# Side-chain substitutions in a minibinder against leucine carboxyl methyltransferase 1

## The target and its site

The target was leucine carboxyl methyltransferase 1 from Dictyostelia, and the binder a 66-residue miniprotein.

Target sequence: MSFSIPPLSSIGSHNNNKNNNNNNNNNSNNNNSHAPRTSIKKSHKESIIGTNDDAASCKLSAVNVGYYSDPFVKYFVKHPIRRQPLINRGFFSRVECIEQLVSQFFTQYKDINKKQIISLGCGFDTYYFRLMNNKDIKKDFIYFEVDYDQVISNKIKIIQNHKELQSMIDQEWDSKYDTNEKLASMVNHQRVSSKSYRLGSIDLTNLETFKIFDELEIDYNVPTLFLSECVLVYIPTKCGNDVIQWASNKFSESCFITYEQIKPNDEFGRMMIKNIEMKGCPLLSIESFPEIDDQRKRYNNLGWNKTEILDMRHVYSDFINKNRIKETEKLEIFDEFEEWDLIQGHYVYVFAMKSNSPSILDSYYFENSKNK

Starting binder: MKNLTEEDRIKRGSAIKLSKDLGLKIKASDVVNVSIFKHKGKERVYAEFYDPDGWFRIKFLDLADL

Predicted starting complex, target first:
């Protein structure tokens, strides 16, 4: 789910994908779009799940060109392929944005020795492994990942096949246990229940399935950060609102970070939506929050004290560290300026914050420079 | 005569224009998706294609140039 970047990952939109799209290419595939959007259709779920390979492949392209370091994403890619500079810069911008926002969260709660990160619709994301591999990060967090059954099962299979991934999970364990025995007791085909890494299955359209967090021993009383990349826009509006509201209701010291499409009603936006629907991944709730101000109101109305939002053009130009940009702009020739501006103007990061401490809320920054 | 769809005609035109603009050999079969949208007062083509090195690429083209 967090991996749907359909304009940039439109390799899956080549309509010649023989998995399912040729049989569904008549006018009747997804012609049920007039039906009430009360649940996710099976074909929609399968199409969303299929985008995990695309997102992992795009991330590996950016890594191999040199945009950022990730020694783990290669284990999730079957057929590495270099992508165009537009795609590599897009994923660089996403990774840098997430890391800077998560760094702010760690800074605000540096004196609290237990924190949580919850990745909703985690896909094949490798951020947990990158955090554990970073010697400069204090390992006082528990990282939860949730997605559909099939995604979690596939991710566990990949982890079980690669000792390089497994070794990251066991780094903070009590050394009295044999690593192989500890892994076998903590990992099965349905979940991971290690000290710092918790995987389980969820249906984000059904709050009853959120009992998975209790089964994974979530702590509702510690600072908690939610990640939702390309997830909520693909589920019905009510379901997405329930998730956002659940998070603010359950966690009094928290952040919610969302990456998703915006602006469905302009000429490019209408084309973008049609292309994504042709891939079997309709953006079920994009029209409910078409503009940045609508997204801001969404989070403010659902219990979040402060909500800041940038489109991806401004993430790149105004938020990301300038020295990092200078370094990455040397990596390859970039000539897709019109494509960059228009495509990135149709994606946003939302940074929603909740705290009983006004000083914590005031210390977070996103829309404006830290220079207050 | 060939029964080309409008999409096939746009893919052919896009391949020719892309080849000229990029100095590359782009075949119609390398253009895997085209979509038309209005931008800057013009009809534009959002083109997805593979270049000769096998890289997946996206470019905007002016429909009038095809």
């Amino acid at each position: 789910m967090s991996f749907s970047i359909p304009p940039l990952s439109s390799i899956g939109s080549h309509n010649n994908n023989k998995n399912n799209n040729n049989n569904n290419n008549n006018n009747s595939n997804n012609n049920n779009s007039h039906a009430p959007r009360t649940s996710i259709k099976k074909s929609h779920k399968e199409s969303i799940i299929g985008t995990n390979d695309d997102a992992a492949s795009c991330k590996l392209s950016a890594v191999n060109v040199g945009y950022y370091s990730d020694p783990f994403v290669k284990y999730f890619v079957k057929h590495p392929i270099r992508r165009q500079p537009l795609i590599n810069r897009g994923f660089f911008s996403r990774v840098e944005c997430i890391e800077q926002l998560v760094s702010q969260f760690f800074t605000q709660y540096k004196d609290i020795n237990k924190k949580q990160i919850i990745s909703l619709g985690c896909g094949f994301d490798t951020y947990y492994f990158r955090l554990m591999n970073n010697k400069d990060i204090k390992k006082d967090f528990i990282y939860f990942e949730v997605d559909y059954d099939q995604v979690i099962s596939n991710k566990i299979k990949i982890i079980q096949n690669h000792k390089e991934l497994q070794s990251m999970i066991d780094q903070e364990w009590d050394s009295k246990y044999d690593t192989n025995e500890k892994l076998a007791s903590m990992v099965n085909h349905q979940r991971v229940s290690s000290k710092s890494y918790r995987l389980g299955s969820i249906d984000l359209t059904n709050l009853e399935t959120f009992k998975i967090f209790d089964e994974l021993e979530i702590d509702y009383n510690v600072p908690t950060l939610f990640l939702s990349e390309c997830v909520l826009v693909y589920i019905p509006t009510k379901c997405g609102n329930d998730v956002i509201q659940w998070a603010s209701n359950k966690f009094s010291e928290s952040c919610f970070i969302t990456y998703e499409q915006i602006k469905p009603n302009d000429e490019f936006g209408r084309m973008m939506i049609k292309n994504i629907e042709m891939k079997g991944c309709p953006l079920l709730s994009i029209e409910s929050f078409p503009e940045i101000d609508d997204q801001r109101k969404r989070y403010n109305n659902l219990g979040w004290n402060k909500t800041e939002i940038l489109d991806m053009r401004h993430v790149y130009s105004d938020f990301i560290n300038k020295n990092r940009i200078k370094e990455t702009e040397k990596l390859e020739i970039f000539d897709e300026f019109e494509e960059w501006d228009l495509i990135q103007g149709h994606y946003v990061y939302v940074f929603a914050m909740k705290s009983n401490s006004p000083s914590i809320l005031d210390s977070y920054y996103f829309e404006n420079s830290k220079n207050k | 005569m060939k029964n080309l769809t409008e999409e096939d005609r746009i893919k052919r035109g896009s391949a020719i224009k892309l080849s000229k603009d990029l100095g590359l050999k782009i075949k119609a079969s390398d253009v895997v998706n085209v979509s038309i949208f209005k931008h800057k007062g013009k009809e534009r083509v959002y083109a997805e294609f593979y270049d000769p090195d096998g890289w997946f690429r996206i470019k905007f083209l002016d429909l009038a140039d095809l």

The site combined a hydrophobic helical patch (Phe268, Met271, Leu342), its polar neighbours (Asn275, Glu338, Glu339) and a loop containing Arg82 and Gln84. The binder met it mainly through three β-strands. All structures and outcomes described here were computational predictions, and none was measured in the laboratory. Each variant was made from, and compared with, the best design so far, termed the incumbent.

## Phe37Ile

Phe37, in the binder's first strand, lay against target Phe268, Met271 and Leu342. Its replacement by isoleucine appeared to impair predicted binding, and the starting design was kept. The variant could not be placed reliably on the target; a shorter, branched side chain probably could not cover the patch as the ring had.

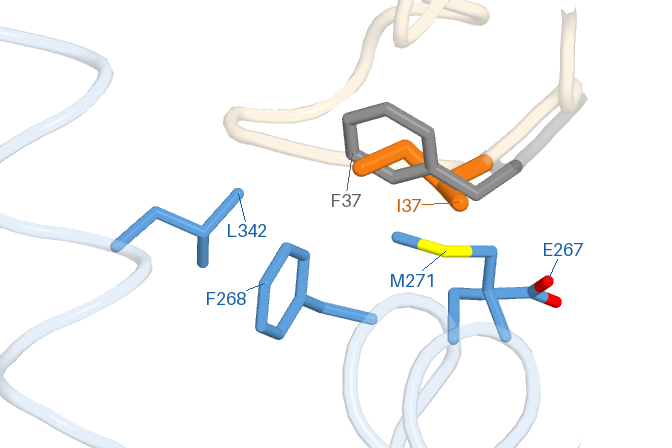
Phe37Ile beside target Phe268, Met271 and Leu342, with the old side chain gray, the new one orange and target residues blue. The close-ups each come from a single predicted structure, whose polar contacts are dashed; the text counts only contacts that most of the models share.

## Tyr46Phe

Tyr46, in the binder's second strand, rested on target Phe268 and Met271. Against the target, the phenylalanine variant was predicted to perform on par with the incumbent, and it was not adopted. Both contacts persisted, suggesting that the hydroxyl contributed little.

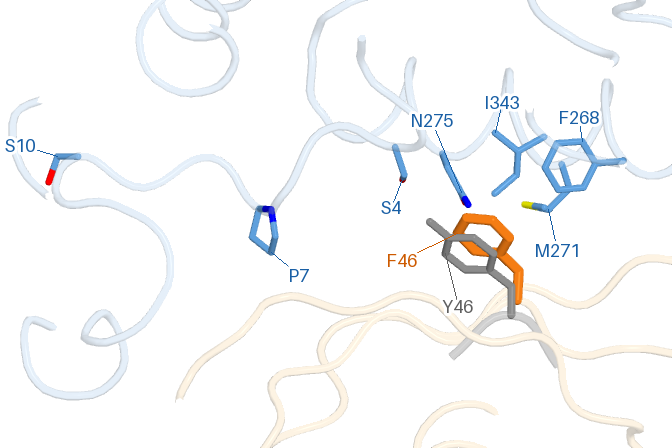
Tyr46Phe near target Phe268, Met271 and Asn275.

## Lys40Asn

Lys40, in a binder loop, formed a salt bridge with target Glu338. With asparagine there, modelled binding was essentially unchanged, and the incumbent stood. Asn40 made no lasting contact, so the bridge seemed dispensable, perhaps because binder Arg44 also paired with Glu338.

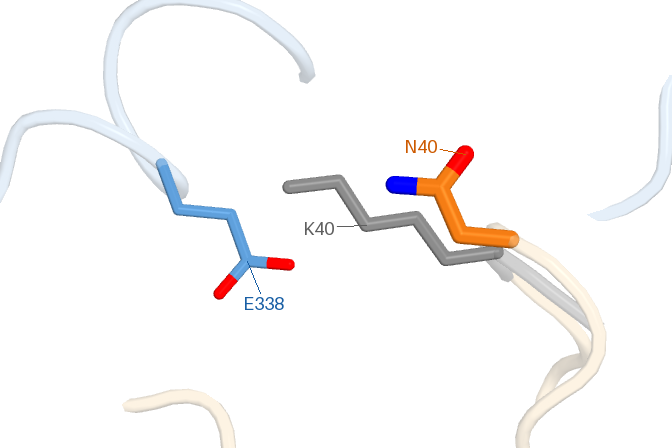
Lys40Asn beside target Glu338.

## Ser35Gly + Phe60Trp

Binder Ser35 touched target Met271 and hydrogen-bonded to Asn275. Phe60, in the binder's third strand, contacted target Phe268, Glu338, Glu339 and Leu342, with a backbone hydrogen bond to Glu339. The two substitutions were expected to lower affinity greatly and were discarded. No dependable binding mode emerged. Glycine may have loosened the first strand, or tryptophan may have crowded the site, but the effects could not be separated.

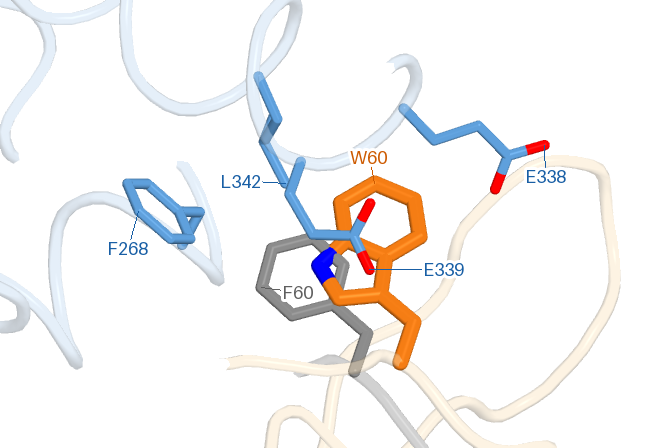
Phe60Trp among target Phe268, Glu338, Glu339 and Leu342.

## Ile36Thr + Phe37Met

Binder Ile36 only grazed target Met271, while Phe37 covered the hydrophobic patch. In the presence of both substitutions, predicted binding appeared diminished, and neither was kept. The binder took a different orientation, with Thr36 brushing target Glu267 and Met37 lying on Glu267 and Leu342. Losing the ring's contacts with Phe268 and Met271 was a plausible cause, although threonine may have contributed.

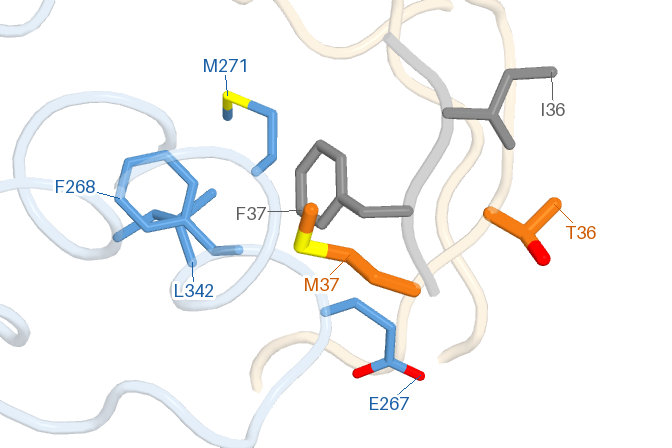
Ile36Thr + Phe37Met near target Glu267, Phe268, Met271 and Leu342.

## Tyr50Phe + Phe60Ile

Binder Tyr50, in the second strand, made marginal contact with target His14, and Phe60 spanned Phe268, Glu338, Glu339 and Leu342. The variant's modelled interface was likely better than the incumbent's, and it became the new incumbent. The binder shifted, leaving Phe50 without a persistent partner and Ile60 against target Glu339, its backbone hydrogen bond intact. A smaller residue at 60 may have let the sheet settle, but the reduced contacts did not explain the gain, and neither substitution was tested alone.

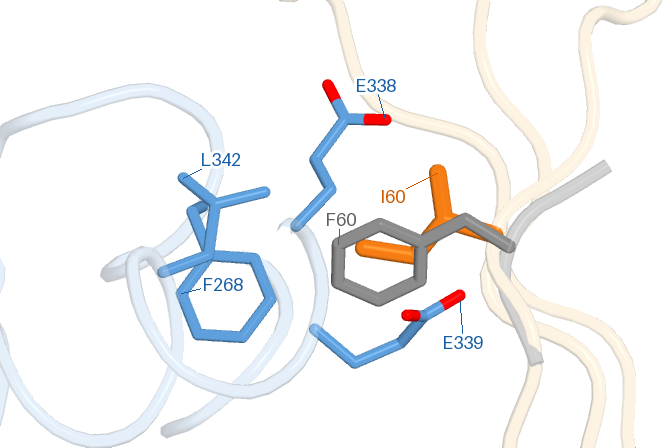
Phe60Ile among target Phe268, Glu338, Glu339 and Leu342.

## Ile60Arg

Binder Ile60 rested against target Glu339 and made a backbone hydrogen bond to it. Arginine appeared to impair predicted binding severely, so isoleucine was retained. The complex had no well-defined arrangement. Despite the nearby glutamates, a long, charged side chain was probably hard to accommodate beside target Phe268 and Leu342.

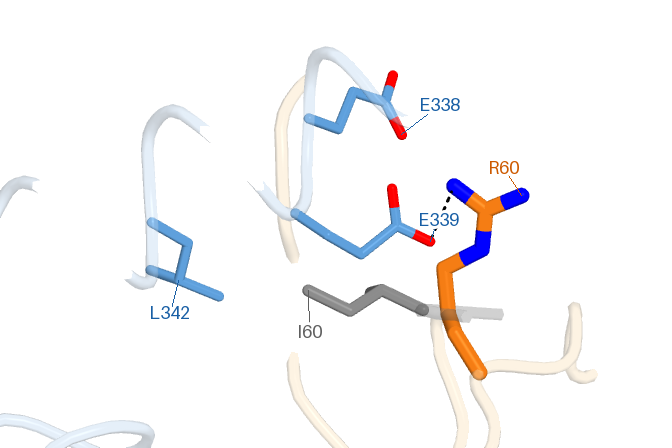
Ile60Arg near target Glu338, Glu339 and Leu342.

## Asn33Leu + Arg57Trp

Binder Asn33, in the first strand, scarcely reached target Asn275, and Arg57, in the third, lay against Gln84. This variant was predicted to outperform the incumbent and replaced it. Leu33 now sat firmly against Asn275, and Trp57 against Gln84. As the binder shifted, its Lys59 exchanged target Glu339 for a salt bridge with Glu336, its Ile60 reached Leu342, and its Lys40 lost Glu338. Both new side chains offered more nonpolar surface, which may have improved packing, though neither could be credited individually.

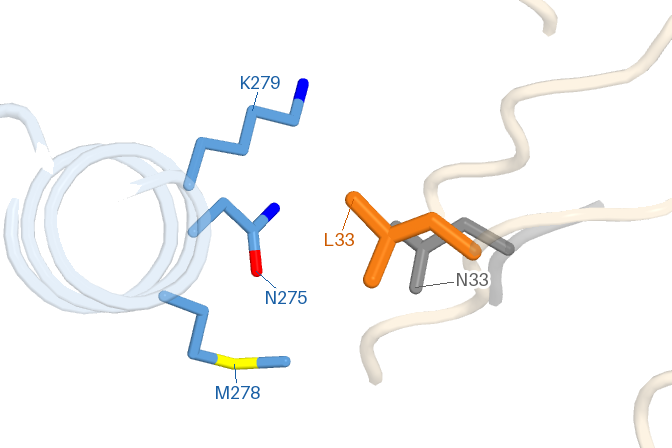
Asn33Leu beside target Asn275, Met278 and Lys279.

## Tyr46Ile

In the incumbent, binder Tyr46 contacted target Met271. With isoleucine there, modelled binding was greatly impaired, and the variant was rejected. Ile46 touched both Phe268 and Met271, so the contacts did not account for the loss. Since phenylalanine had been tolerated earlier, the position probably needed the size or flat shape of a ring.

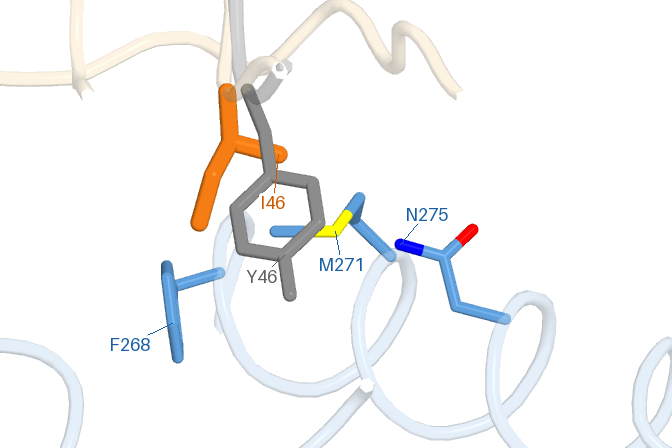
Tyr46Ile near target Phe268, Met271 and Asn275.

## Glu6Pro

Glu6, in the binder's first helix, had no consistent contact with the target. Proline was expected to leave affinity about the same, and it was not carried forward. Pro6 likewise stayed clear of the target. It was probably tolerated because it lay near the start of the helix, where proline is least disruptive.

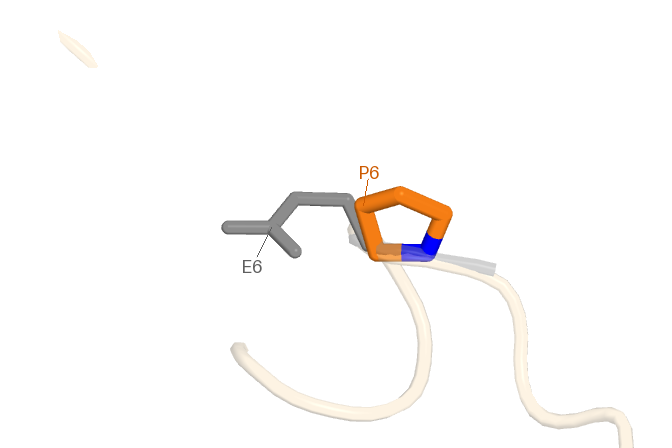
Glu6Pro, with the old binder overlaid on the new pose and no target residue close enough to be drawn.

## Leu33Asn + Phe37Met

Binder Leu33 lay against target Asn275, and Phe37 against Phe268, Met271 and Leu342. With both substitutions, predicted binding appeared sharply diminished, and the incumbent remained. Asn33 hydrogen-bonded to Asn275, while Met37 kept Phe268 and Leu342 but lost Met271. Binder Lys40 regained target Glu338, but binder His39, Glu48 and Lys59 lost polar links to Glu338, Lys279 and Glu336, respectively. Every variant lacking Phe37 had fared worse, which implicated the ring, although the reversion at 33 may have shared responsibility.

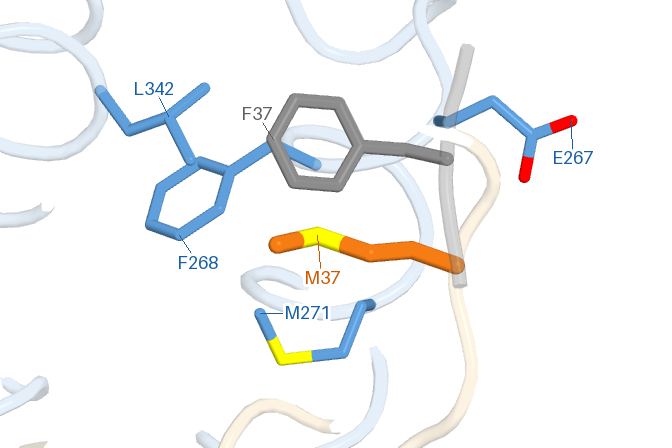
Phe37Met near target Glu267, Phe268, Met271 and Leu342.

## Phe56Pro

Phe56, in the binder's third strand, contacted target Leu8. The proline variant's computed interface was likely better than the incumbent's, and it was carried forward. Pro56 kept Leu8 and also reached target Ile81 and Arg83. Its compact ring and restricted backbone may have fitted this end of the strand more closely to the target loop.

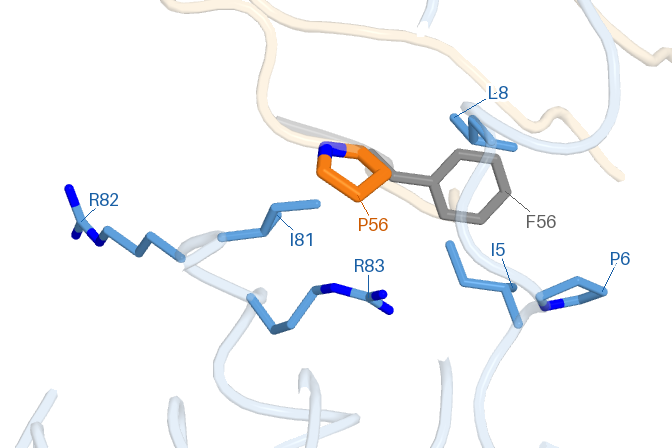
Phe56Pro among target Leu8, Ile81, Arg82 and Arg83.

## Arg44Asp + Pro56Leu

Arg44, in the binder's second strand, formed a salt bridge with target Glu338, and Pro56 nestled among Leu8, Ile81 and Arg83. The substitutions appeared to weaken predicted binding drastically and were dropped. No credible placement was found. Aspartate would be expected to repel Glu338, and leucine lacked proline's constraint; either could have been responsible.

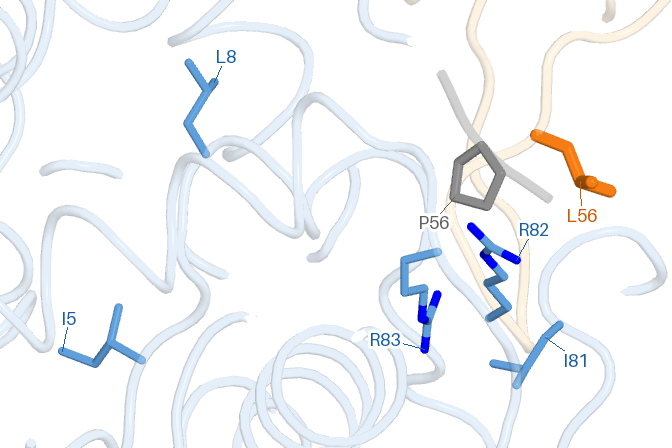
Pro56Leu among target Leu8, Ile81, Arg82 and Arg83.

## Glu6Pro + Leu24Lys

Neither Glu6 nor Leu24, a binder loop residue, engaged the target consistently. The variant was predicted to perform worse than the incumbent and was set aside. Both new residues also remained off the interface, yet the binder shifted: its Lys59 lost salt bridges to target Asp335 and Glu336, and its Glu48 met Ile11. Because Glu6Pro alone had been neutral in an earlier incumbent, Leu24Lys was the likelier cause, possibly by disturbing the binder's own packing.

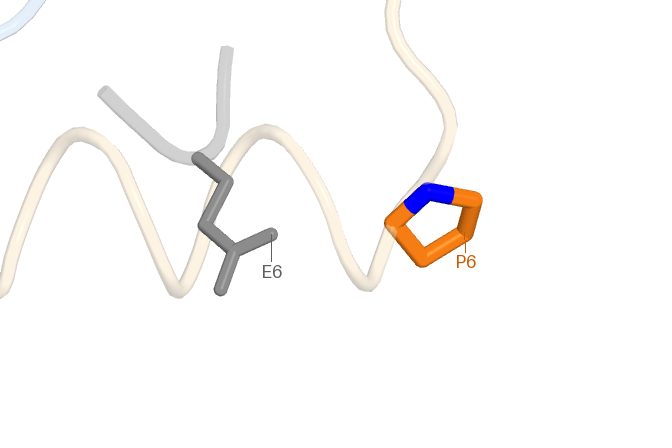
Glu6Pro, with the old binder overlaid on the new pose and no target residue near enough to be shown.

## Leu33Ile + Glu48Asp

Binder Leu33 rested on target Asn275, while Glu48, in the second strand, touched Leu8 and formed a salt bridge with Lys279. Modelled binding was impaired in this variant, which was not kept. Ile33 left Asn275 and only skimmed Lys279, and Asp48 retained Leu8 but lost the bridge, although binder Tyr46 gained target Phe268. Both substitutions probably reduced reach, and their effects were not separated.

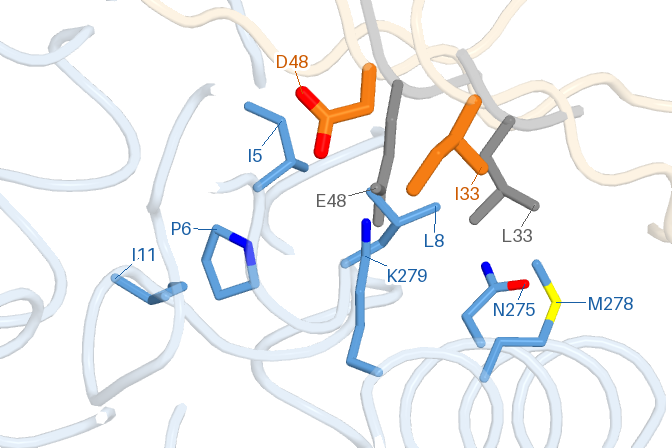
Leu33Ile + Glu48Asp near target Leu8, Asn275, Met278 and Lys279.

## The resulting design

The best design carried Asn33Leu, Tyr50Phe, Phe56Pro, Arg57Trp and Phe60Ile. It was predicted to bind far better than the starting design, and its interface was modelled with confidence.

Final binder: MKNLTEEDRIKRGSAIKLSKDLGLKIKASDVVLVSIFKHKGKERVYAEFFDPDGWPWIKILDLADL

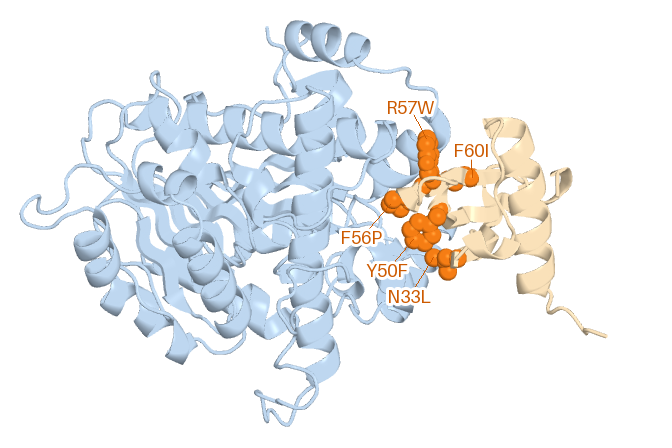
The final complex, with the target pale blue, the binder pale orange and side chains differing from the start as orange spheres.

## What the predictions favored

The predictions favored aromatic binder residues over the target's hydrophobic patch: phenylalanine at 37, covering Phe268, Met271 and Leu342, and tyrosine or phenylalanine at 46. Proline was preferred at 56, against target Leu8, Ile81 and Arg83. Isoleucine at 60, leucine at 33 and tryptophan at 57 were favored on evidence from paired substitutions only.

Polar contacts surrounded this core, although none was tested singly in the final arrangement. Binder Ser35 bonded to target Asn275, binder His39 and Arg44 to Glu338, binder Glu48 to Lys279, and binder Lys59 to Asp335 and Glu336. Binder Ile58 and Ile60 made backbone hydrogen bonds to Gln84 and Glu339. Binder Lys40 seemed expendable.

The clearest substitutions to avoid were isoleucine at 37 or 46 and arginine at 60. Paired variants also cautioned against methionine at 37, glycine at 35, tryptophan at 60, a negative charge at 44, leucine at 56, asparagine or isoleucine at 33, a shorter acid at 48 and, away from the interface, lysine at 24.